# Nanobody mutations against a Clostridium perfringens AraC family regulator

The target was an AraC family transcriptional regulator from Clostridium perfringens.

Target sequence: MVREIINYLKENYKEEISIDHICNHVAFSKYYTCRTFKKVTGQTILDYINHIRCINARNLILYNGYTISESAYKSGFNNLSYFSKTYKKYMGLLPSEEKNT

Starting nanobody, numbered sequentially along the chain: QVQLQESGGGLVQAGGSLRVSCAASGRTFGSFAMAWFRQAPGKEREFLAAMILFVFEQYGDSVRGRFTISRDYAKNSVDLQLDGLRPEDTAVYYCAASRGPVLRLRPSEFDYWGQGTQVTVSS

In silico complex, binder last:
Amino acid sequence: MVREIINYLKENYKEEISIDHICNHVAFSKYYTCRTFKKVTGQTILDYINHIRCINARNLILYNGYTISESAYKSGFNNLSYFSKTYKKYMGLLPSEEKNT
Amino acid sequence: QVQLQESGGGLVQAGGSLRVSCAASGRTFGSFAMAWFRQAPGKEREFLAAMILFVFEQYGDSVRGRFTISRDYAKNSVDLQLDGLRPEDTAVYYCAASRGPVLRLRPSEFDYWGQGTQVTVSS
């Protein structure tokens, strides 16, 4: 189950994702899916999605020459304020601070 | 939490290939990154490749295009395919795993290490 969820996220993280679609994909209840994923990975499904999106955005900013806003939208974020807050939460610094290191 | 054991090292001629494997026990899905490093005598550990959140692959510049990292779910391992080997690739190859984010892929960011496997490339 957990492997299937991670593979689904790998293929779909740039697009809108719902927990209901994930649960339908793995054919388990929402409660069991979310509980098992957190138990095995140590993260909620949402936290995992946000980590993936932030890492993709970081690679676009640092290695592919994209702007901060382009990188956020190409990584599945639809709000720059949420992106910046989420990025700092998961990566430890603001997106604007990446190129200063 | 995670115990790592490398295998697949050995002696190979220049231009040859090897596959090294990192067998993991414990909660490998709880690892933020799993990576391969190598260390030649008298040198610092060099980053080779990483799999981050089991989604992203990153490679060191010296091995890009020659080495391929992959996950074997059946063996619960992270493997490194070593192609186009050269004598300068001779080193001990180490597997590592991190619990938290790794930003620069430096050895200090990894919490768990294997014992290493020797790869020797002869001319």

All structures and binding effects described here were predicted by computation, not measured in a laboratory.

Design 1. F32T changed a CDR1 phenylalanine that lay against the target's H51 and I55. With it in the binder, predicted affinity rose, and the mutation was kept. Threonine only grazed H51, and binder R27 lost its hydrogen bond to the target's V40 backbone. Fewer contacts do not explain a gain, though the ring may have been too bulky here.

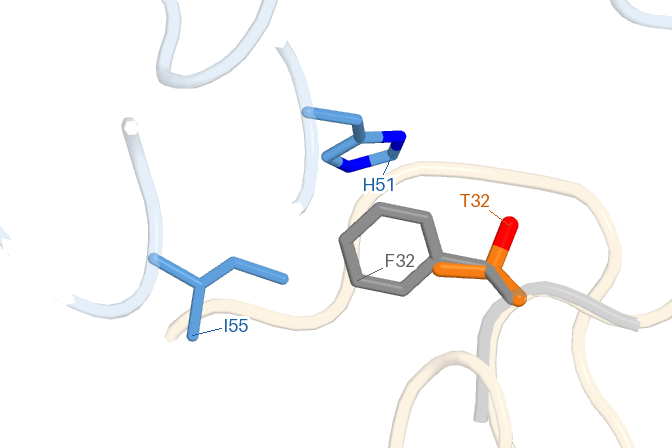
F32T beside target H51 and I55, with the old side chain gray, the new one orange and the target's residues blue. The close-ups each come from a single predicted structure, whose polar contacts are dashed; some don't hold up in repeat predictions, and the text doesn't count them.

Design 2. F29Q+F54E replaced CDR1 F29, which rested on target V2, R3, I6 and V40, and CDR2 F54, which brushed I6, K10 and Y48. The variant showed poorer predicted binding than the best design so far and was dropped. Q29 held only V40, E54 made little contact, and binder F56 left target Y13. Polar side chains probably covered this largely nonpolar surface less well, though either mutation could have been responsible.

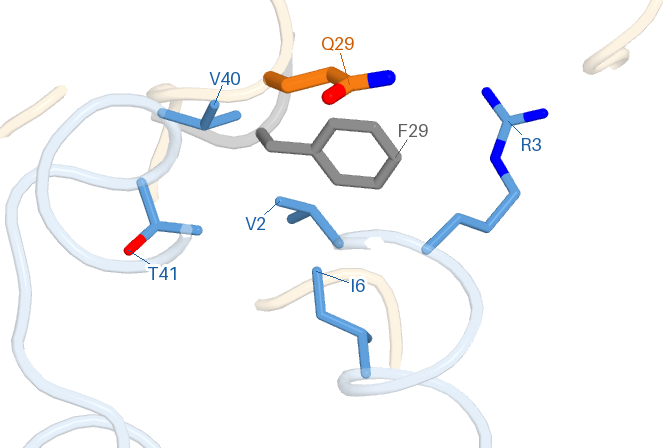
F29Q with target V2, R3, I6, V40 and T41.

Design 3. I52W+F56L altered two CDR2 residues: the binder's I52, which grazed target I55, and F56, which sat against target Y13, I52, I55 and N56. The pair appeared unfavorable to predicted binding and was discarded. W52 reached target I55 and R58, L56 kept the phenylalanine's partners, and binder V102 gained a backbone hydrogen bond to R58. These contacts did not account for the loss.

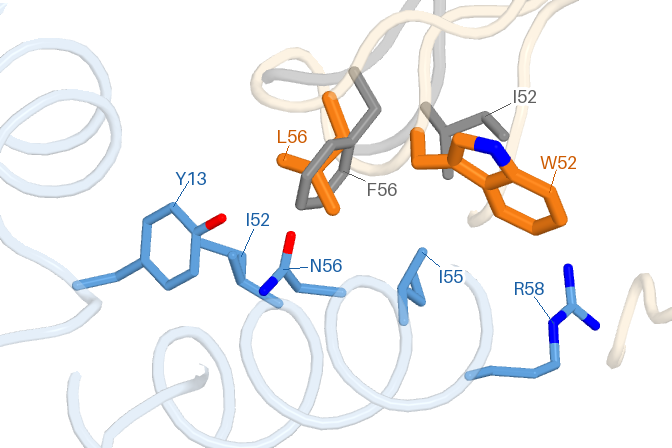
I52W+F56L with target Y13, I52, I55, N56 and R58.

Design 4. I52F alone changed the same binder isoleucine at the edge of target I55. For modelled binding it was very harmful, and isoleucine stayed. F52 pressed on I55, while binder P101 and L103 picked up target M91 and L93. Added contact again came with a loss, perhaps because a larger side chain disturbed the neighboring loops.

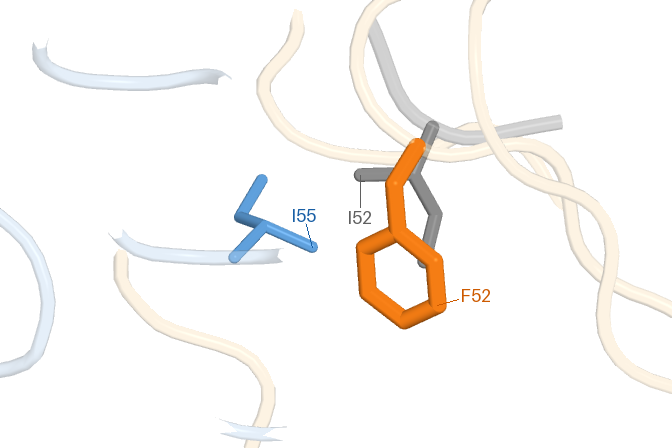
I52F beside target I55.

Design 5. L53F replaced a CDR2 leucine nestled among target Y48, H51, I52 and I55, with its backbone hydrogen-bonded to Y48. Introducing it brought a steep decline in predicted binding, and it was dropped. The binder could no longer be placed reliably on the target. The site probably fitted leucine too closely to accept a rigid ring.

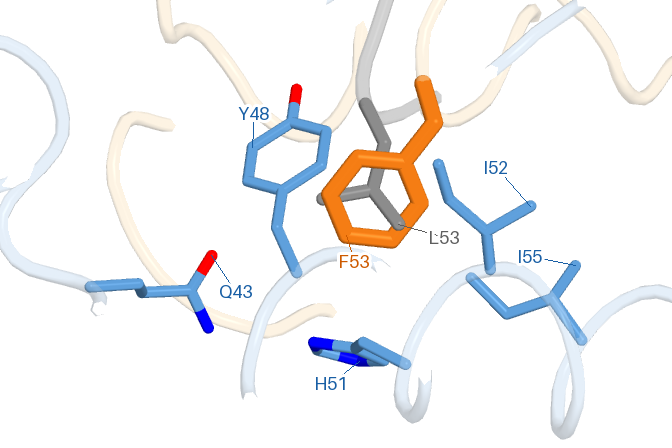
L53F with target Q43, Y48, H51, I52 and I55.

Design 6. L103D changed a CDR3 leucine that touched target M91 and hydrogen-bonded through its backbone to R58. Predicted affinity fell sharply, so leucine remained. Aspartate only skimmed target R58 and Y63, without the hydrogen bond or the M91 contact, and binder F29 lost target V2. Despite the nearby positive charge, the acid seemed to pull the backbone away from a useful bond.

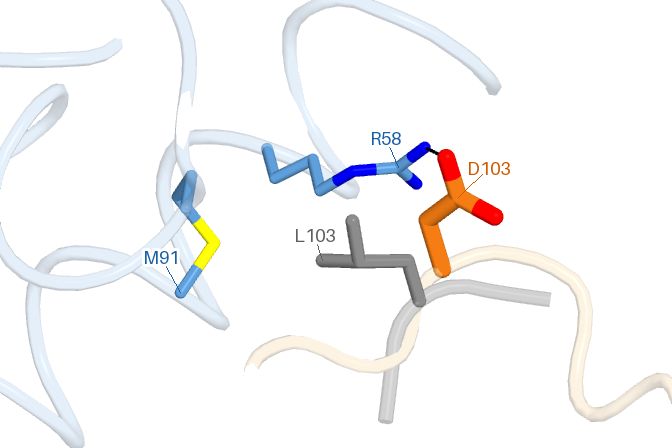
L103D with target R58 and M91.

Design 7. F29Y added a hydroxyl to the CDR1 ring lying on target V2, R3, I6 and V40. This variant showed better predicted binding than the best design so far and replaced it. Tyrosine kept the same partners, so the contacts did not explain the gain. It may have preserved the nonpolar fit while offering a polar tip to water.

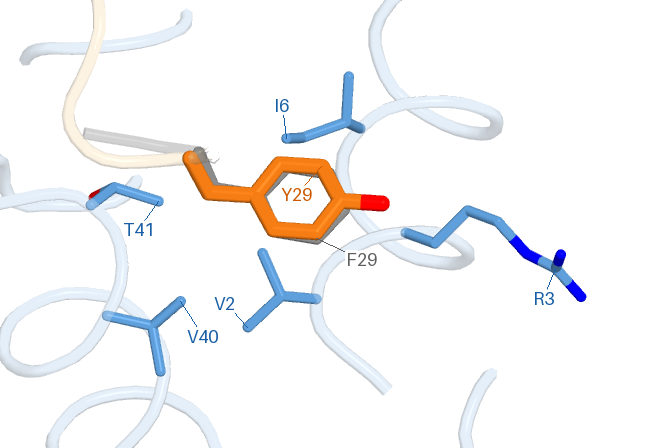
F29Y with target V2, R3, I6, V40 and T41.

Design 8. F54R+L103F changed binder F54, lightly touching target I6 and Y48, and L103, with its M91 contact and backbone bond to R58. Together they seemed unfavorable to computed binding, and neither was kept. R54 settled against I6, while F103 retained both interactions and added target G92. The contacts gave no clear cause, although arginine may have been unwelcome near the target's K10.

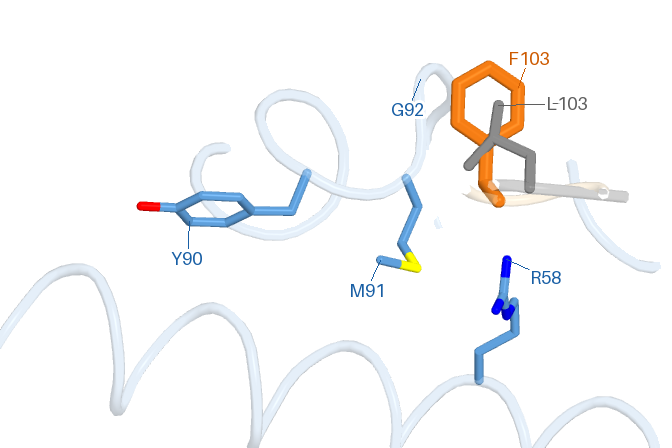
L103F with target R58, Y90, M91 and G92.

Design 9. G30E+F54W replaced CDR1 G30, which barely reached target V40 and T41, and F54, at the fringe of I6 and Y48. For predicted binding the pair was beneficial, and both were carried forward. E30 rested on T41 and W54 on I6, while binder Y29 traded target R3 for T41. Firming up loose contacts probably helped, but neither mutation was tested alone.

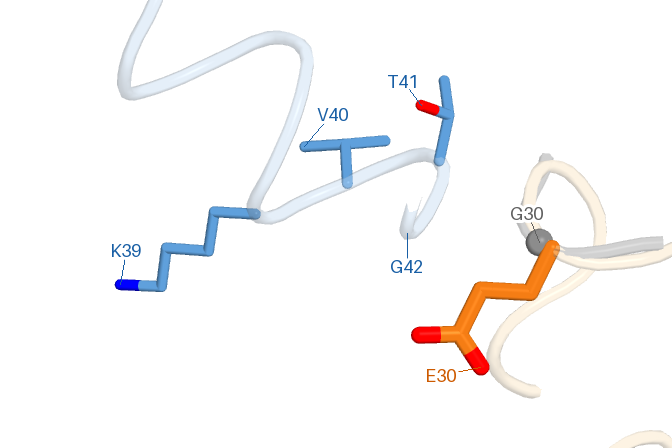
G30E with target K39, V40, T41 and G42.

Design 10. V55L lengthened a CDR2 valine that sat against target K10 and I52. The result was a large decline in predicted binding, and valine was retained. Leucine touched the same residues, but neighboring binder F56 lost target Y13. The extra length probably nudged the loop out of a tight fit.

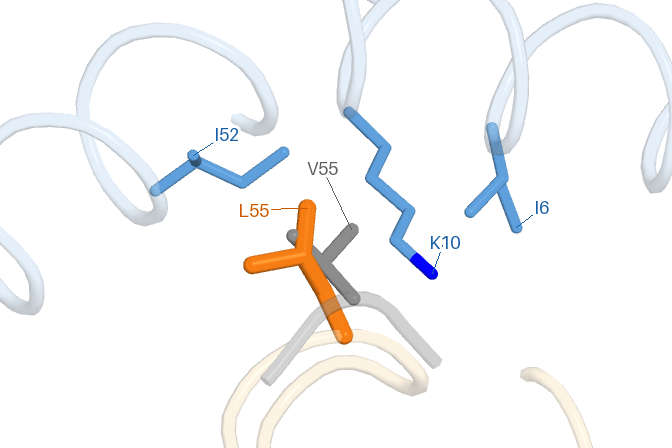
V55L with target I6, K10 and I52.

Design 11. Y29S+I52L changed binder Y29, which covered target V2, I6, V40 and T41, and binder I52, which grazed I55. With both in place, predicted affinity fell sharply, and the pair was dropped. S29 only brushed V40 and T41, although L52 leaned on I55 and binder R104 gained a salt bridge to target E98. Losing the ring was a plausible cause, in line with design 2, but position 52 had also proved sensitive.

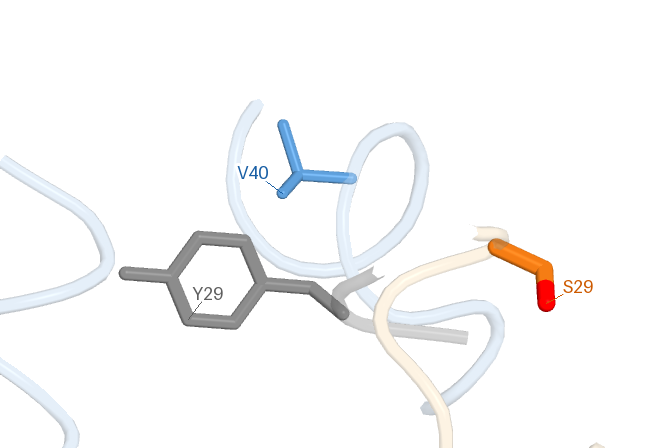
Y29S beside target V40, with the old binder superimposed on the new pose.

Design 12. T32I+V102N changed binder T32, barely in reach of target H51, and CDR3 V102, which had no stable contact. The variant showed better predicted binding and became the best design so far. I32 packed against H51, and N102 lightly touched target Y90 and M91. Binder R104 formed a salt bridge with target E98, while L103 left M91. Isoleucine may have filled the space without phenylalanine's bulk, but its share of the gain was unknown.

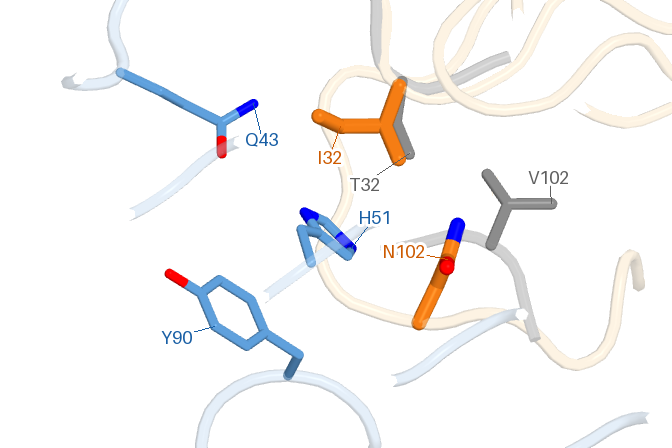
T32I+V102N with target Q43, H51 and Y90.

Design 13. V55W+R104K replaced binder V55, against target K10 and I52, and CDR3 R104, which paired with E98 while lying near the like-charged R58. The combination appeared highly unfavorable to predicted binding and was discarded. No dependable binding arrangement emerged. Since even leucine had been poorly tolerated at 55, crowding by tryptophan was likely, though the lysine could have contributed.

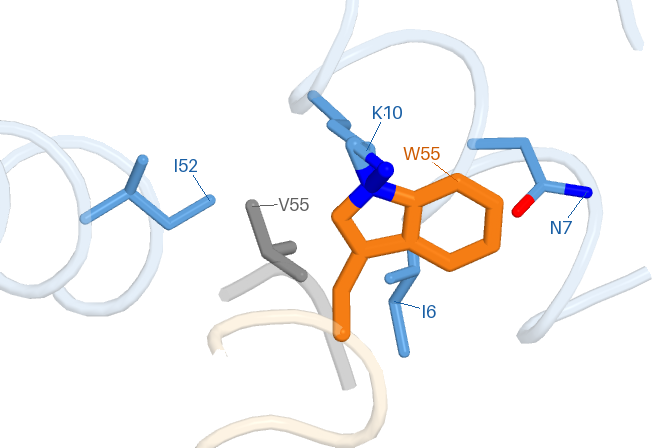
V55W with target I6, N7, K10 and I52.

Design 14. G100S+L103G changed CDR3 G100, which had no lasting target contact, and L103, now held only by its backbone bond to target R58. For modelled binding this was beneficial, and both were kept. S100 still had no steady partner, G103 preserved the bond, and binder N102 added its own backbone bond to R58. Position 103 seemed to matter mainly for its backbone, which glycine may have let settle more comfortably. The serine's part could not be separated.

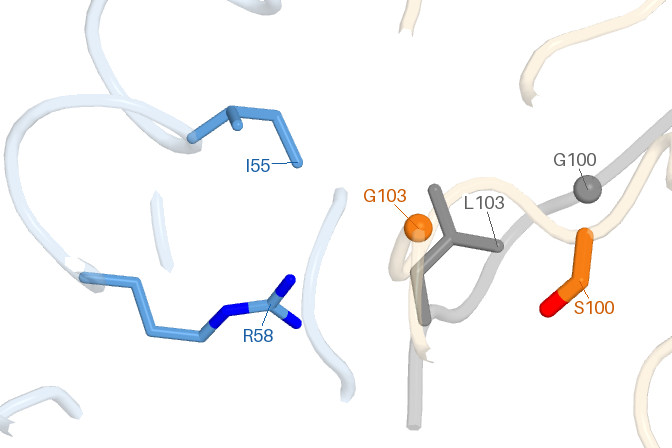
G100S+L103G with target I55 and R58.

Design 15. P101F+R104K altered two CDR3 residues. P101 touched target Y90 and bonded through its backbone to H51, while R104, still near R58, bonded to the target's M91 backbone and paired with E98. Introducing both brought a decline in predicted binding, and they were dropped. F101 moved onto target I55, K104 had no steady contact, and binder N102 lost its backbone bonds to R58 and Y90. Binder L53 also took over from binder I52 in touching I55. Proline's rigidity, arginine's wider hydrogen-bonding reach, or both had probably held CDR3 in place.

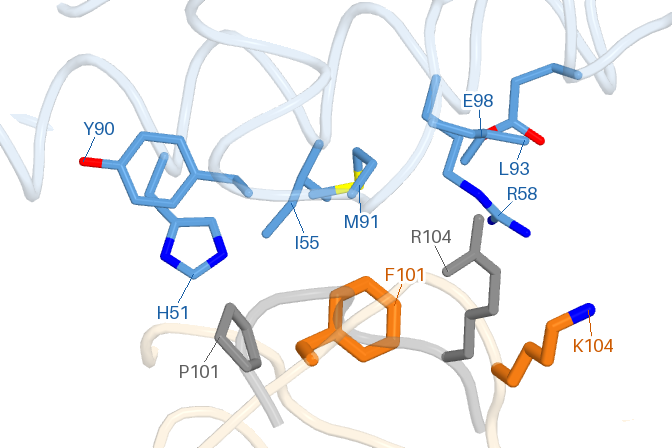
P101F+R104K with target H51, I55, R58, Y90, M91, L93 and E98.

Design 16. L53I+F56L changed binder L53, bonded to target Y48 and packed against Y48, H51 and I52, and F56, which covered target Y13, I52, I55 and N56. Predicted affinity fell steeply, and the pair was dropped. The binder had no trustworthy placement. As L53F had done the same while design 3, containing F56L, had not, the altered branching at 53 was the likelier cause.

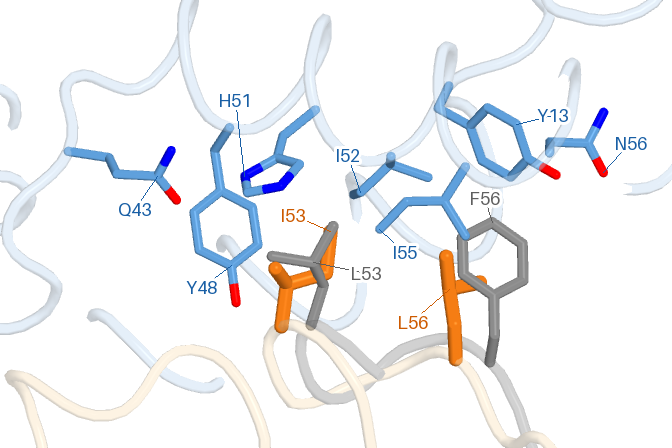
L53I+F56L with target Y13, Q43, Y48, H51, I52, I55 and N56.

The best overall was design 14, with a confidently modelled interface and far better predicted binding than the start. It carried F29Y+G30E+T32I+F54W+G100S+V102N+L103G.

Final sequence: QVQLQESGGGLVQAGGSLRVSCAASGRTYESIAMAWFRQAPGKEREFLAAMILWVFEQYGDSVRGRFTISRDYAKNSVDLQLDGLRPEDTAVYYCAASRSPNGRLRPSEFDYWGQGTQVTVSS

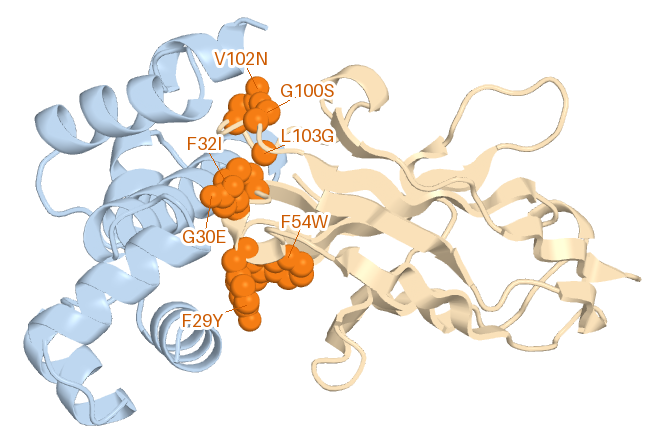
The final complex, with the target pale blue, the binder pale orange and side chains that differ from the start shown as orange spheres.

The predictions favored a closely fitted nonpolar CDR2 over the target's Y48, H51, I52 and I55, with leucine at binder position 53, valine at 55, isoleucine at 52 and phenylalanine at 56, which also reached target Y13. Larger residues at 52, 53 or 55 were best avoided, even where they added contacts. Target V2, I6, V40 and T41 suited an aromatic residue at binder 29, preferably tyrosine, over a smaller polar one. At binder 32, threonine or isoleucine beside target H51 was preferred to phenylalanine. Binder E30 and W54, favored as a pair, added contact with target T41 and I6.

In CDR3, the predictions favored backbone hydrogen bonds to target H51, R58 and Y90, and a salt bridge to E98. These came from binder P101, N102, G103 and R104, though each was supported only by paired mutations. Aspartate at 103 and other changes that broke these backbone bonds were disfavored.